Our target is a bacterial protein of the DUF2853 family, with this sequence: MSDLAEKLAKLKETAEGQLKECGVSNVDQELLESLVNRLRTMVDNKDATLVSGKDASELETVRRNFAEKKLGVTDKDKAMAAINKVAEKMSGIRMKSRPAFYYLVQQELS

Our starting binder is a nanobody: EVQVVESGGGLVQPGGSLRLSCAASGFTFTDENYSMGWYRQAPGNQHERVAIIFYDGYTYYPDSVKGRFTISRDNAKNTGYLQMNSLKSEDTAVYYCATSKRIGLVKREYYWGQGTQVTVSS

Predicted structure:
């Protein structure tokens, strides 16, 4: 396994664990892998692999770069409501995995 | 219409190798809405995904086959492959290729081939 592949595998393992902690009993592996792949160029930047649930600037970044750009959700109020709901759901997790956060946002918006 | 068709299964001795092919039509492997994977099912077991390749070329494997199996594709031929090396008796199964199409934010539609038998036996 390449060094990058090992780092992505660790990010996936962490994200999957947090999803199960949040009540996801059957994690959609393909969805999670697609979200982990988004971090391939930033795996060594720890802040890029995490989401601060209390940082409004970071949550706006999630809205713009993921909900709007990737998922096509242009309704800002709807997207922010989903993002805030996920931040609350993950409030017991200090170091929130970005793939896990995005996974839950994507499900909330579906 | 989206279709995938497997070929290349057969009987092989332990330690041997086999290459499966997956001819695809109705989509291209570089379309971000699609991914392609190989799955297997042995009698009495549920389907197990043994490889996936995403539109951008990234791949994932379970530990049971990691280092032995390699998924690849030839985009010009619209054909995917599974190279299986160091085969073991526990790899005996019907192998399926499937493509998944994103049809909603979390929903996917799967298109399965007919399956090809791989038997690893001395």
């Amino acid at each position: 396994m390449s060094d990058l592949a090992e780092k992505l595998a660790k990010l996936k393992e962490t994200a999957e664990g947090q999803l199960k902690e949040c009540g996801v009993s059957n994690v959609d592996q393909e969805l999670l892998e697609s979200l982990v792949n988004r971090l391939r160029t930033m795996v060594d930047n720890k802040d890029a692999t995490l989401v601060s649930g209390k940082d409004a600037s970071e949550l706006e970044t999630v809205r713009r770069n993921f909900a709007e750009k990737k998922l096509g959700v242009t309704d800002k109020d709807k997207a922010m409501a989903a993002i805030n709901k996920v931040a609350e759901k993950m409030s017991g997790i200090r170091m929130k995995s970005r793939p896990a956060f995005y996974y839950l946002v994507q499900q909330e918006l579906s | 219409e989206v279709q995938v068709v497997e070929s290349g299964g057969g009987l092989v001795q332990p330690g041997g190798s086999l290459r499966l092919s997956c001819a695809a039509s109705g989509f291209t492997f570089t379309d971000e809405n699609y991914s392609m994977g190989w799955y297997r099912q042995a009698p009495g077991n549920q389907h197990e995904r043994v490889a996936i390749i995403f539109y951008d070329g990234y791949t994932y494997y379970p530990d049971s086959v990691k280092g032995r199996f390699t998924i690849s594709r030839d985009n010009a031929k619209n054909t995917g492959y599974l190279q299986m090396n160091s085969l073991k008796s526990e790899d005996t199964a019907v192998y399926y290729c499937a493509t998944s199409k994103r049809i909603g934010l979390v929903k996917r539609e799967y298109y399965w081939g007919q399956g090809t038998q791989v038997t690893v036996s001395s």

We number residues sequentially along each chain, without an antibody scheme. The structures and binding outcomes are all computed, reflecting the predicted quality of the interface, and no experiment backs them.

The site is mostly helical. The target's Glu30 takes hydrogen bonds from the binder's Ser35, Ser100 and Tyr110, and a salt bridge from Arg108. The binder's CDR2 loop lies along the target from Glu30 to Arg40, while Leu105 and Val106 of CDR3 rest against the target's C-terminal end. We compare each mutant with the best design so far, the parent sequence.

We begin in CDR2 with Y60V, a predicted hit comparable to the parent sequence. Tyr60 lies against the target's Glu33 and Asn37 and hydrogen-bonds to the latter. Valine reaches only Glu33, but the binder's Asp56 picks up a hydrogen bond to Asn37, which may compensate. We keep the tyrosine.

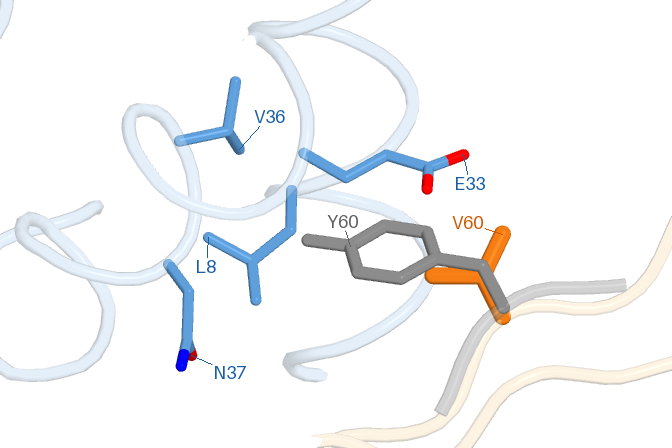
Y60V beside the target's Leu8, Glu33, Val36 and Asn37, with the old side chain gray, the new one orange and target residues blue. In every panel, a dashed line is a polar contact in that particular model; only those that persist from model to model count as bonds in the text.

R108Y, in CDR3, probably impairs binding severely. Arg108 leans on the target's Glu30 and pairs with its negative charge. Tyrosine is neutral and cannot form that salt bridge, which may be why this mutant has no reliable placement on the target.

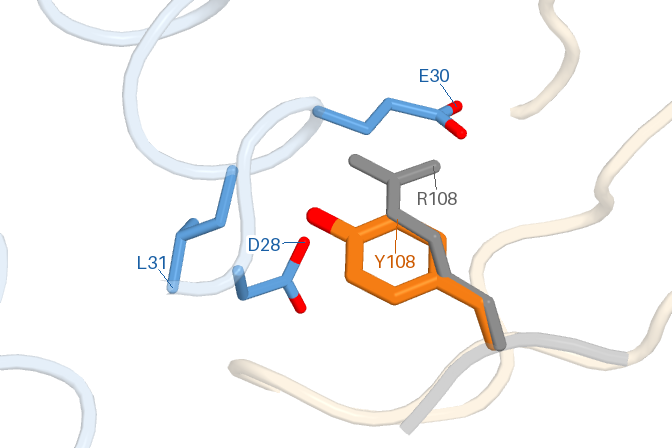
R108Y laid onto the parent's pose, near the target's Asp28, Glu30 and Leu31.

Y58N, in CDR2, yields a binder predicted to grip the target more firmly. The tyrosine spreads across the target's Leu4, Leu8, Asn37 and Arg40. Asparagine touches only Asn37 and hydrogen-bonds to it, while the binder's Asp56 settles against Arg40. A smaller side chain may let the loop seat better, even though it covers less surface. This mutant becomes the parent sequence.

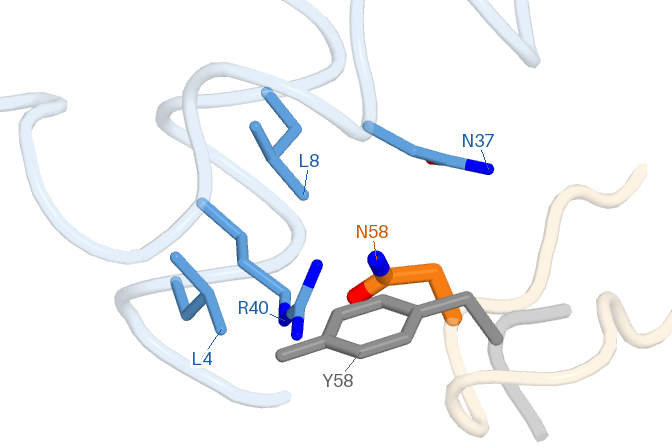
Y58N with the target's Leu4, Leu8, Asn37 and Arg40.

What D56Q, in the same loop, does to predicted binding is improve it greatly. Asp56 forms a salt bridge with the target's Arg40, and glutamine stays against that arginine without the charge pairing. The binder's Asn58 also trades its hydrogen bond to Asn37 for contact with the target's Leu8. These contacts do not readily explain so large a gain, though a neutral amide may cost less to withdraw from water than a carboxylate. We carry D56Q forward alongside Y58N.

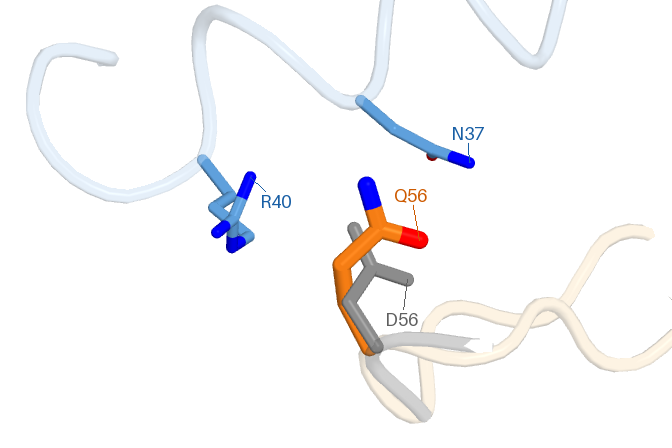
D56Q with the target's Asn37 and Arg40.

Under V106N, in CDR3, the interface is expected to become much weaker. Val106 nestles against the target's Gln106, Gln107 and Ser110, and with asparagine no convincing complex emerges. Those neighbours are polar, but their side chains also offer carbon surfaces, which a compact nonpolar residue may fit better.

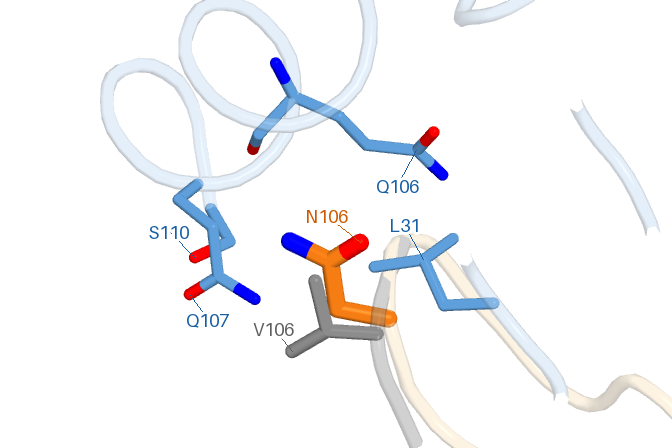
V106N laid onto the parent's pose, among the target's Leu31, Gln106, Gln107 and Ser110.

Following S35T, in CDR1, the target is predicted to be bound about as well as by the parent sequence. Serine and threonine both offer a hydroxyl to the target's Glu30, so the hydrogen bond survives. The extra methyl group appears to add little, and Ser35 stays.

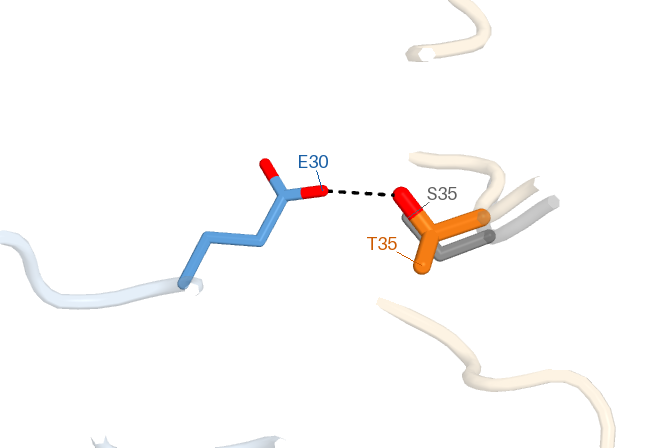
S35T beside the target's Glu30.

The binder with N58F is a far weaker predicted hit. Asn58 touches the target's Leu8 and Asn37, whereas phenylalanine lies against Leu8, Ala9, Lys12 and Glu33, and the whole binder shifts. Its framework Arg49 switches its salt bridge from the target's Glu33 to Glu30, and its Glu32 pairs with the target's Arg40. As with tyrosine, a ring seems too bulky here.

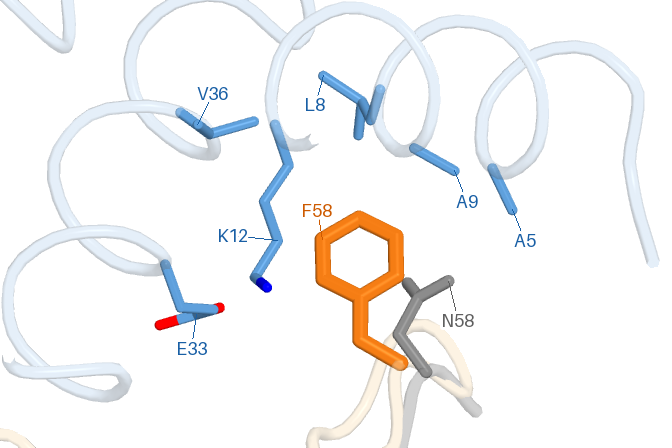
N58F with the parent laid onto the new pose, near the target's Leu8, Ala9, Lys12 and Glu33.

R108Y comes up again, now on the parent carrying Y58N and D56Q, and it probably impairs binding severely. In this parent, Arg108 forms salt bridges with the target's Asp28 as well as Glu30. The mutant cannot be placed with any certainty, which again suggests that this acidic patch wants a positive partner.

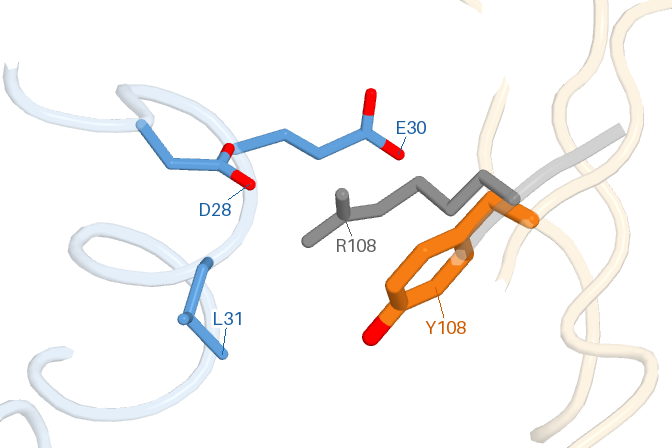
R108Y laid onto the current parent's pose, beside the target's Asp28, Glu30 and Leu31.

F54A, in CDR2, yields a binder expected to grip far less firmly. The Phe54 ring covers the target's Glu30, Glu33, Ser34 and Asn37, along one face of a helix. Alanine leaves only a methyl group to span that surface, a plausible reason why the model finds no settled arrangement.

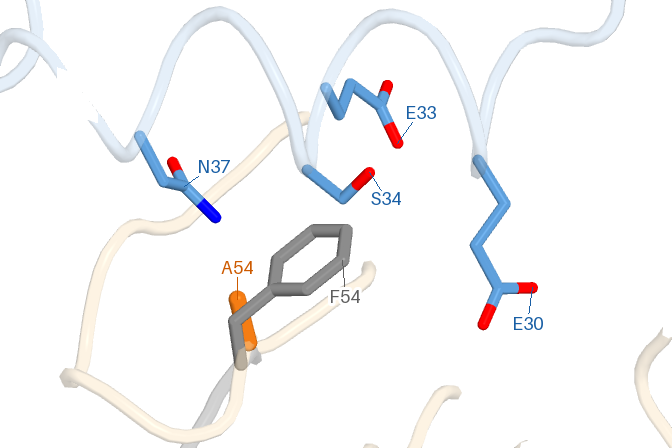
F54A laid onto the parent's pose, facing the target's Glu30, Glu33, Ser34 and Asn37.

What S100A, in CDR3, does to modelled binding is reduce it sharply. The edit removes just the hydroxyl that hydrogen-bonds to the target's Glu30, yet the binder's position becomes uncertain. A carboxylate enclosed in an interface needs donors to replace the water it loses, and Ser100 appears to be an important one.

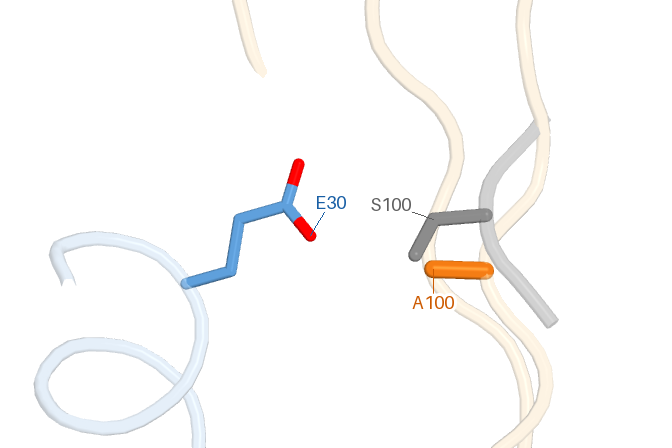
S100A beside the target's Glu30.

Under I52L, in CDR2, the computed interface becomes much weaker. Both isomers touch the target's Glu30, but with leucine the binder moves. Its Arg49 leaves the target's Glu33 for Glu30, and its Phe54 loses touch with the target's Ser34. Since size and hydrophobicity hardly change, the position of the side chain's branch probably matters.

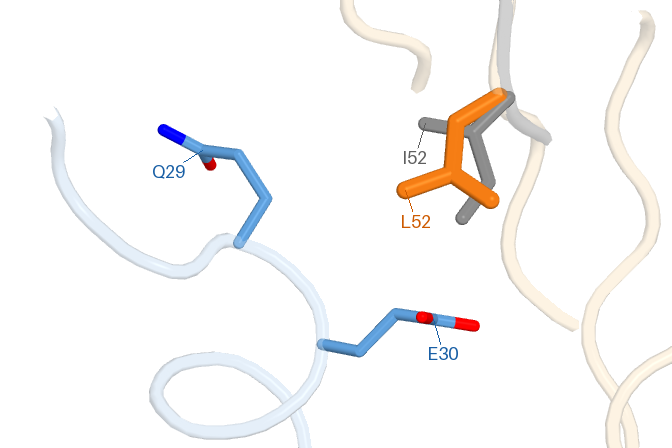
I52L with the parent laid onto the new pose, near the target's Gln29 and Glu30.

Following L105R, in CDR3, we expect the target to be bound far worse. Leu105 sits among the target's Leu71, Leu109 and Ser110, with a backbone hydrogen bond to Gln106. Arginine brings a long, charged side chain to this largely hydrophobic spot, which may explain why no dependable binding mode appears.

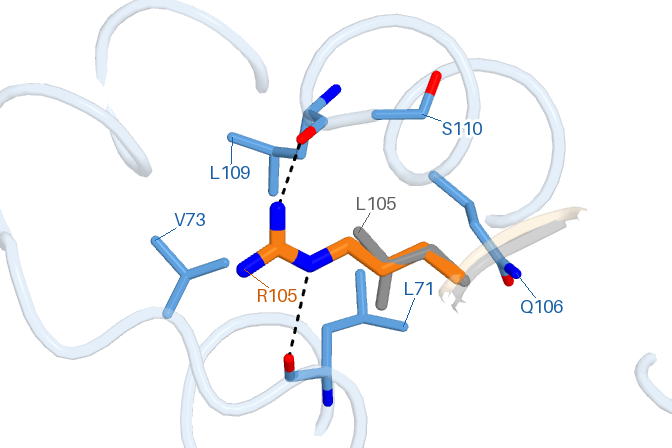
L105R with the target's Leu71, Val73, Gln106, Leu109 and Ser110.

The binder with S100D is predicted to be a much weaker hit. Where serine donates a hydrogen bond to the target's Glu30, aspartate would set one negative charge beside another, and the modelled complex is unreliable. Alanine and aspartate both lack the hydroxyl, so the missing donor may be the common cause.

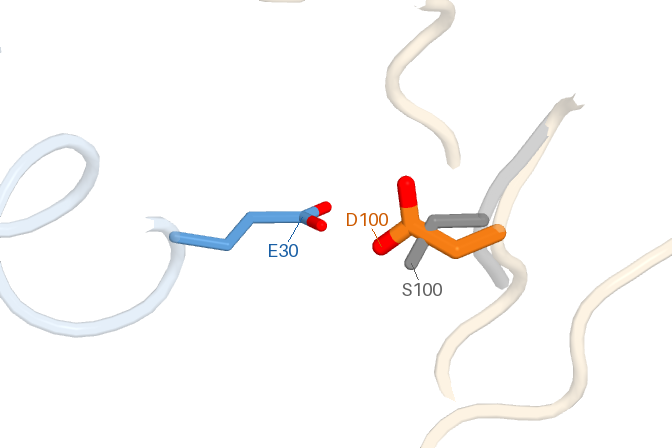
S100D laid onto the parent's pose, next to the target's Glu30.

N58S probably impairs binding heavily. Asn58 fits against the target's Leu8 and Asn37, and with serine the binder has no clear resting place. Serine may be too short to span those neighbours, so shrinking this side chain seems to help only up to a point.

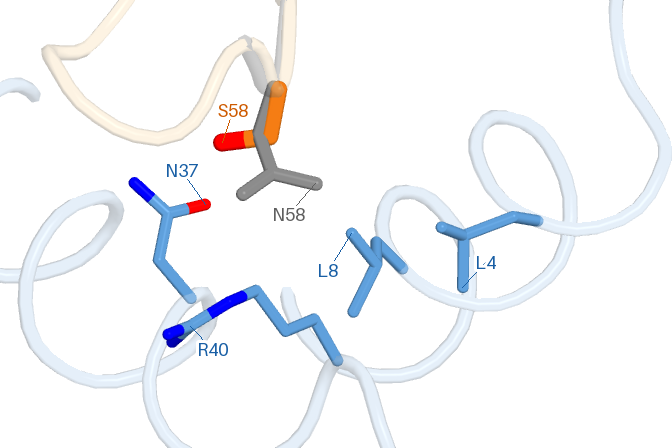
N58S laid onto the parent's pose, with the target's Leu4, Leu8, Asn37 and Arg40.

R108S yields a binder modelled to grip much less firmly. Serine has neither the reach nor the charge for arginine's salt bridges to the target's Asp28 and Glu30, and the docking is left in doubt. A small replacement fares like the bulky tyrosine, which points toward the lost charge.

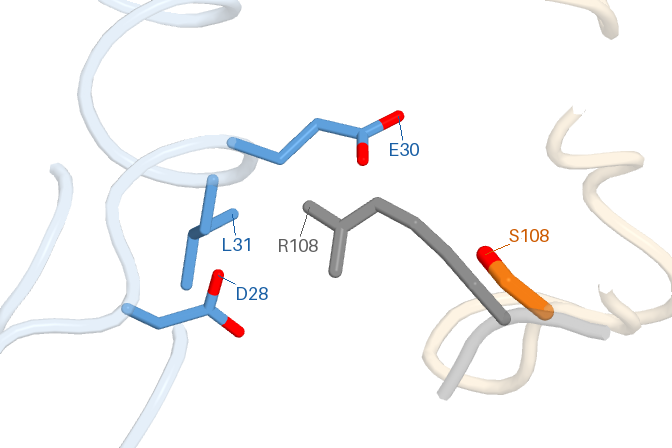
R108S laid onto the parent's pose, near the target's Asp28, Glu30 and Leu31.

What L105I does to predicted binding is essentially nothing. Isoleucine keeps leucine's contacts with the target's Leu71, Leu109 and Ser110, preserves the backbone hydrogen bond to Gln106, and also rests against that glutamine. This spot seems to accept either branching pattern in a hydrophobic side chain. Leu105 stays.

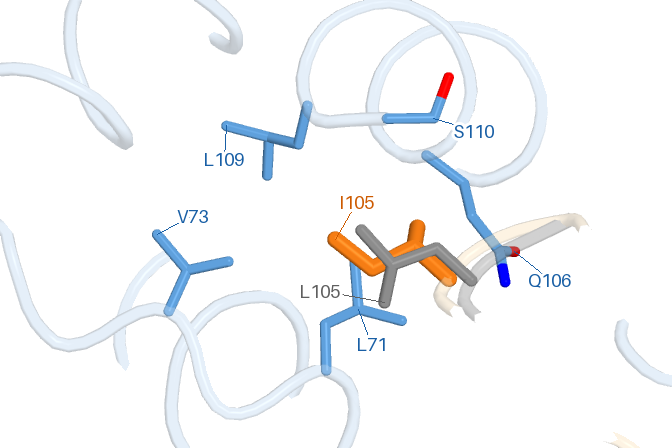
L105I among the target's Leu71, Val73, Gln106, Leu109 and Ser110.

Under F54R, the interface is predicted to become far weaker. Phe54 lies over the target's Glu30 and Glu33, so a positive charge might look attractive, yet arginine gives no trustworthy complex. Together with the alanine mutant, this suggests that the helix favors the broad, rigid surface of the ring.

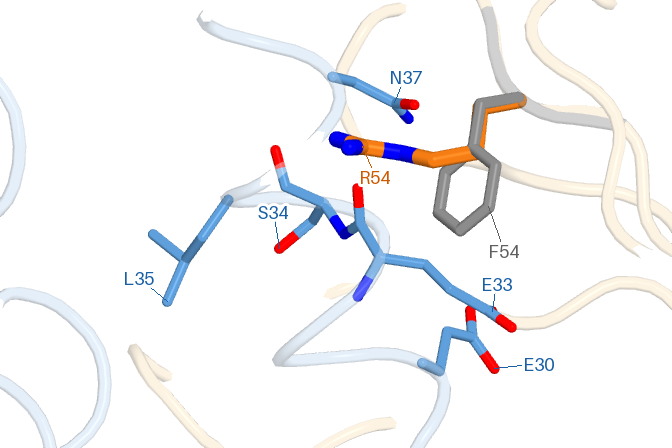
F54R laid onto the parent's pose, facing the target's Glu30, Glu33, Ser34 and Asn37.

Following N58V, the target is expected to be bound about as well as before. Valine touches the target's Leu8 and Asn37 just as asparagine does. Its side chain cannot hydrogen-bond, so size appears to count for more than polarity here. The parent sequence keeps Asn58.

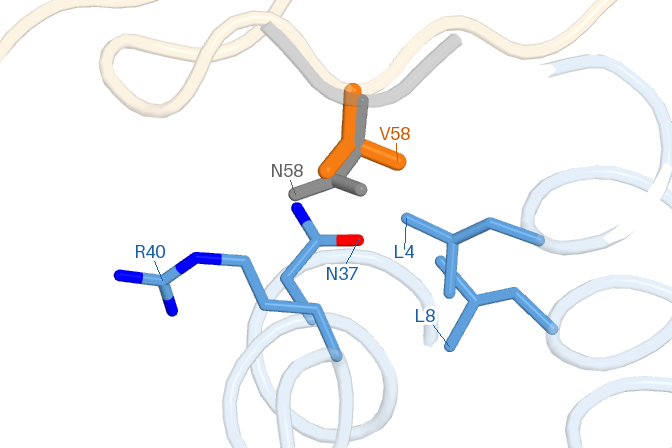
N58V with the target's Leu4, Leu8, Asn37 and Arg40.

The binder with N58I is a weaker predicted hit. Isoleucine keeps contact with the target's Leu8 but exchanges Asn37 for Ala9, and the binder slides. Its Ser35 loses the hydrogen bond to the target's Glu30, while its Arg49 moves from Glu33 to Glu30. One carbon more than valine may be enough to crowd the site.

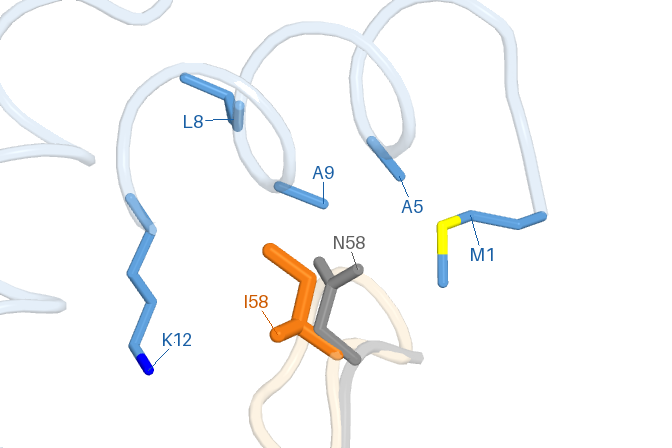
N58I with the parent laid onto the new pose, near the target's Ala5, Leu8, Ala9 and Lys12.

The best design overall carries Y58N and D56Q, and is predicted to bind far better than the start, with a confidently modelled interface. Here is its sequence: EVQVVESGGGLVQPGGSLRLSCAASGFTFTDENYSMGWYRQAPGNQHERVAIIFYQGNTYYPDSVKGRFTISRDNAKNTGYLQMNSLKSEDTAVYYCATSKRIGLVKREYYWGQGTQVTVSS

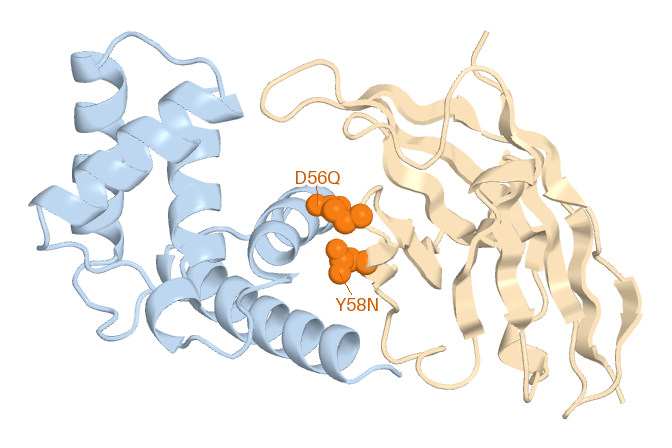
The whole final complex, with the target pale blue, the binder pale orange and the side chains changed by D56Q and Y58N as orange spheres.

So what does this target want from a binder? Around its Glu30, the predictions favor a hydroxyl at binder position 100 and an arginine at 108 that also reaches the target's Asp28. Serine or threonine serves at 35, and Tyr110 supplies a further hydrogen bond, although no edit tests it. Along the same helix, they favor isoleucine at 52 and the phenylalanine ring at 54, while position 60 tolerates valine in place of tyrosine.

Beside the target's Arg40, they prefer glutamine to aspartate at 56. Between its Leu8 and Asn37, they favor a modestly sized residue at 58, either asparagine or valine. At its C-terminal end, they favor hydrophobic side chains, with leucine or isoleucine at 105 and valine at 106.

The predictions argue against removing the donor at 100, the charge at 108 or the ring at 54, and against putting arginine at 105 or asparagine at 106. They also disfavor changes of fit in CDR2: leucine at 52, and at 58 a side chain as small as serine or as large as isoleucine or an aromatic ring.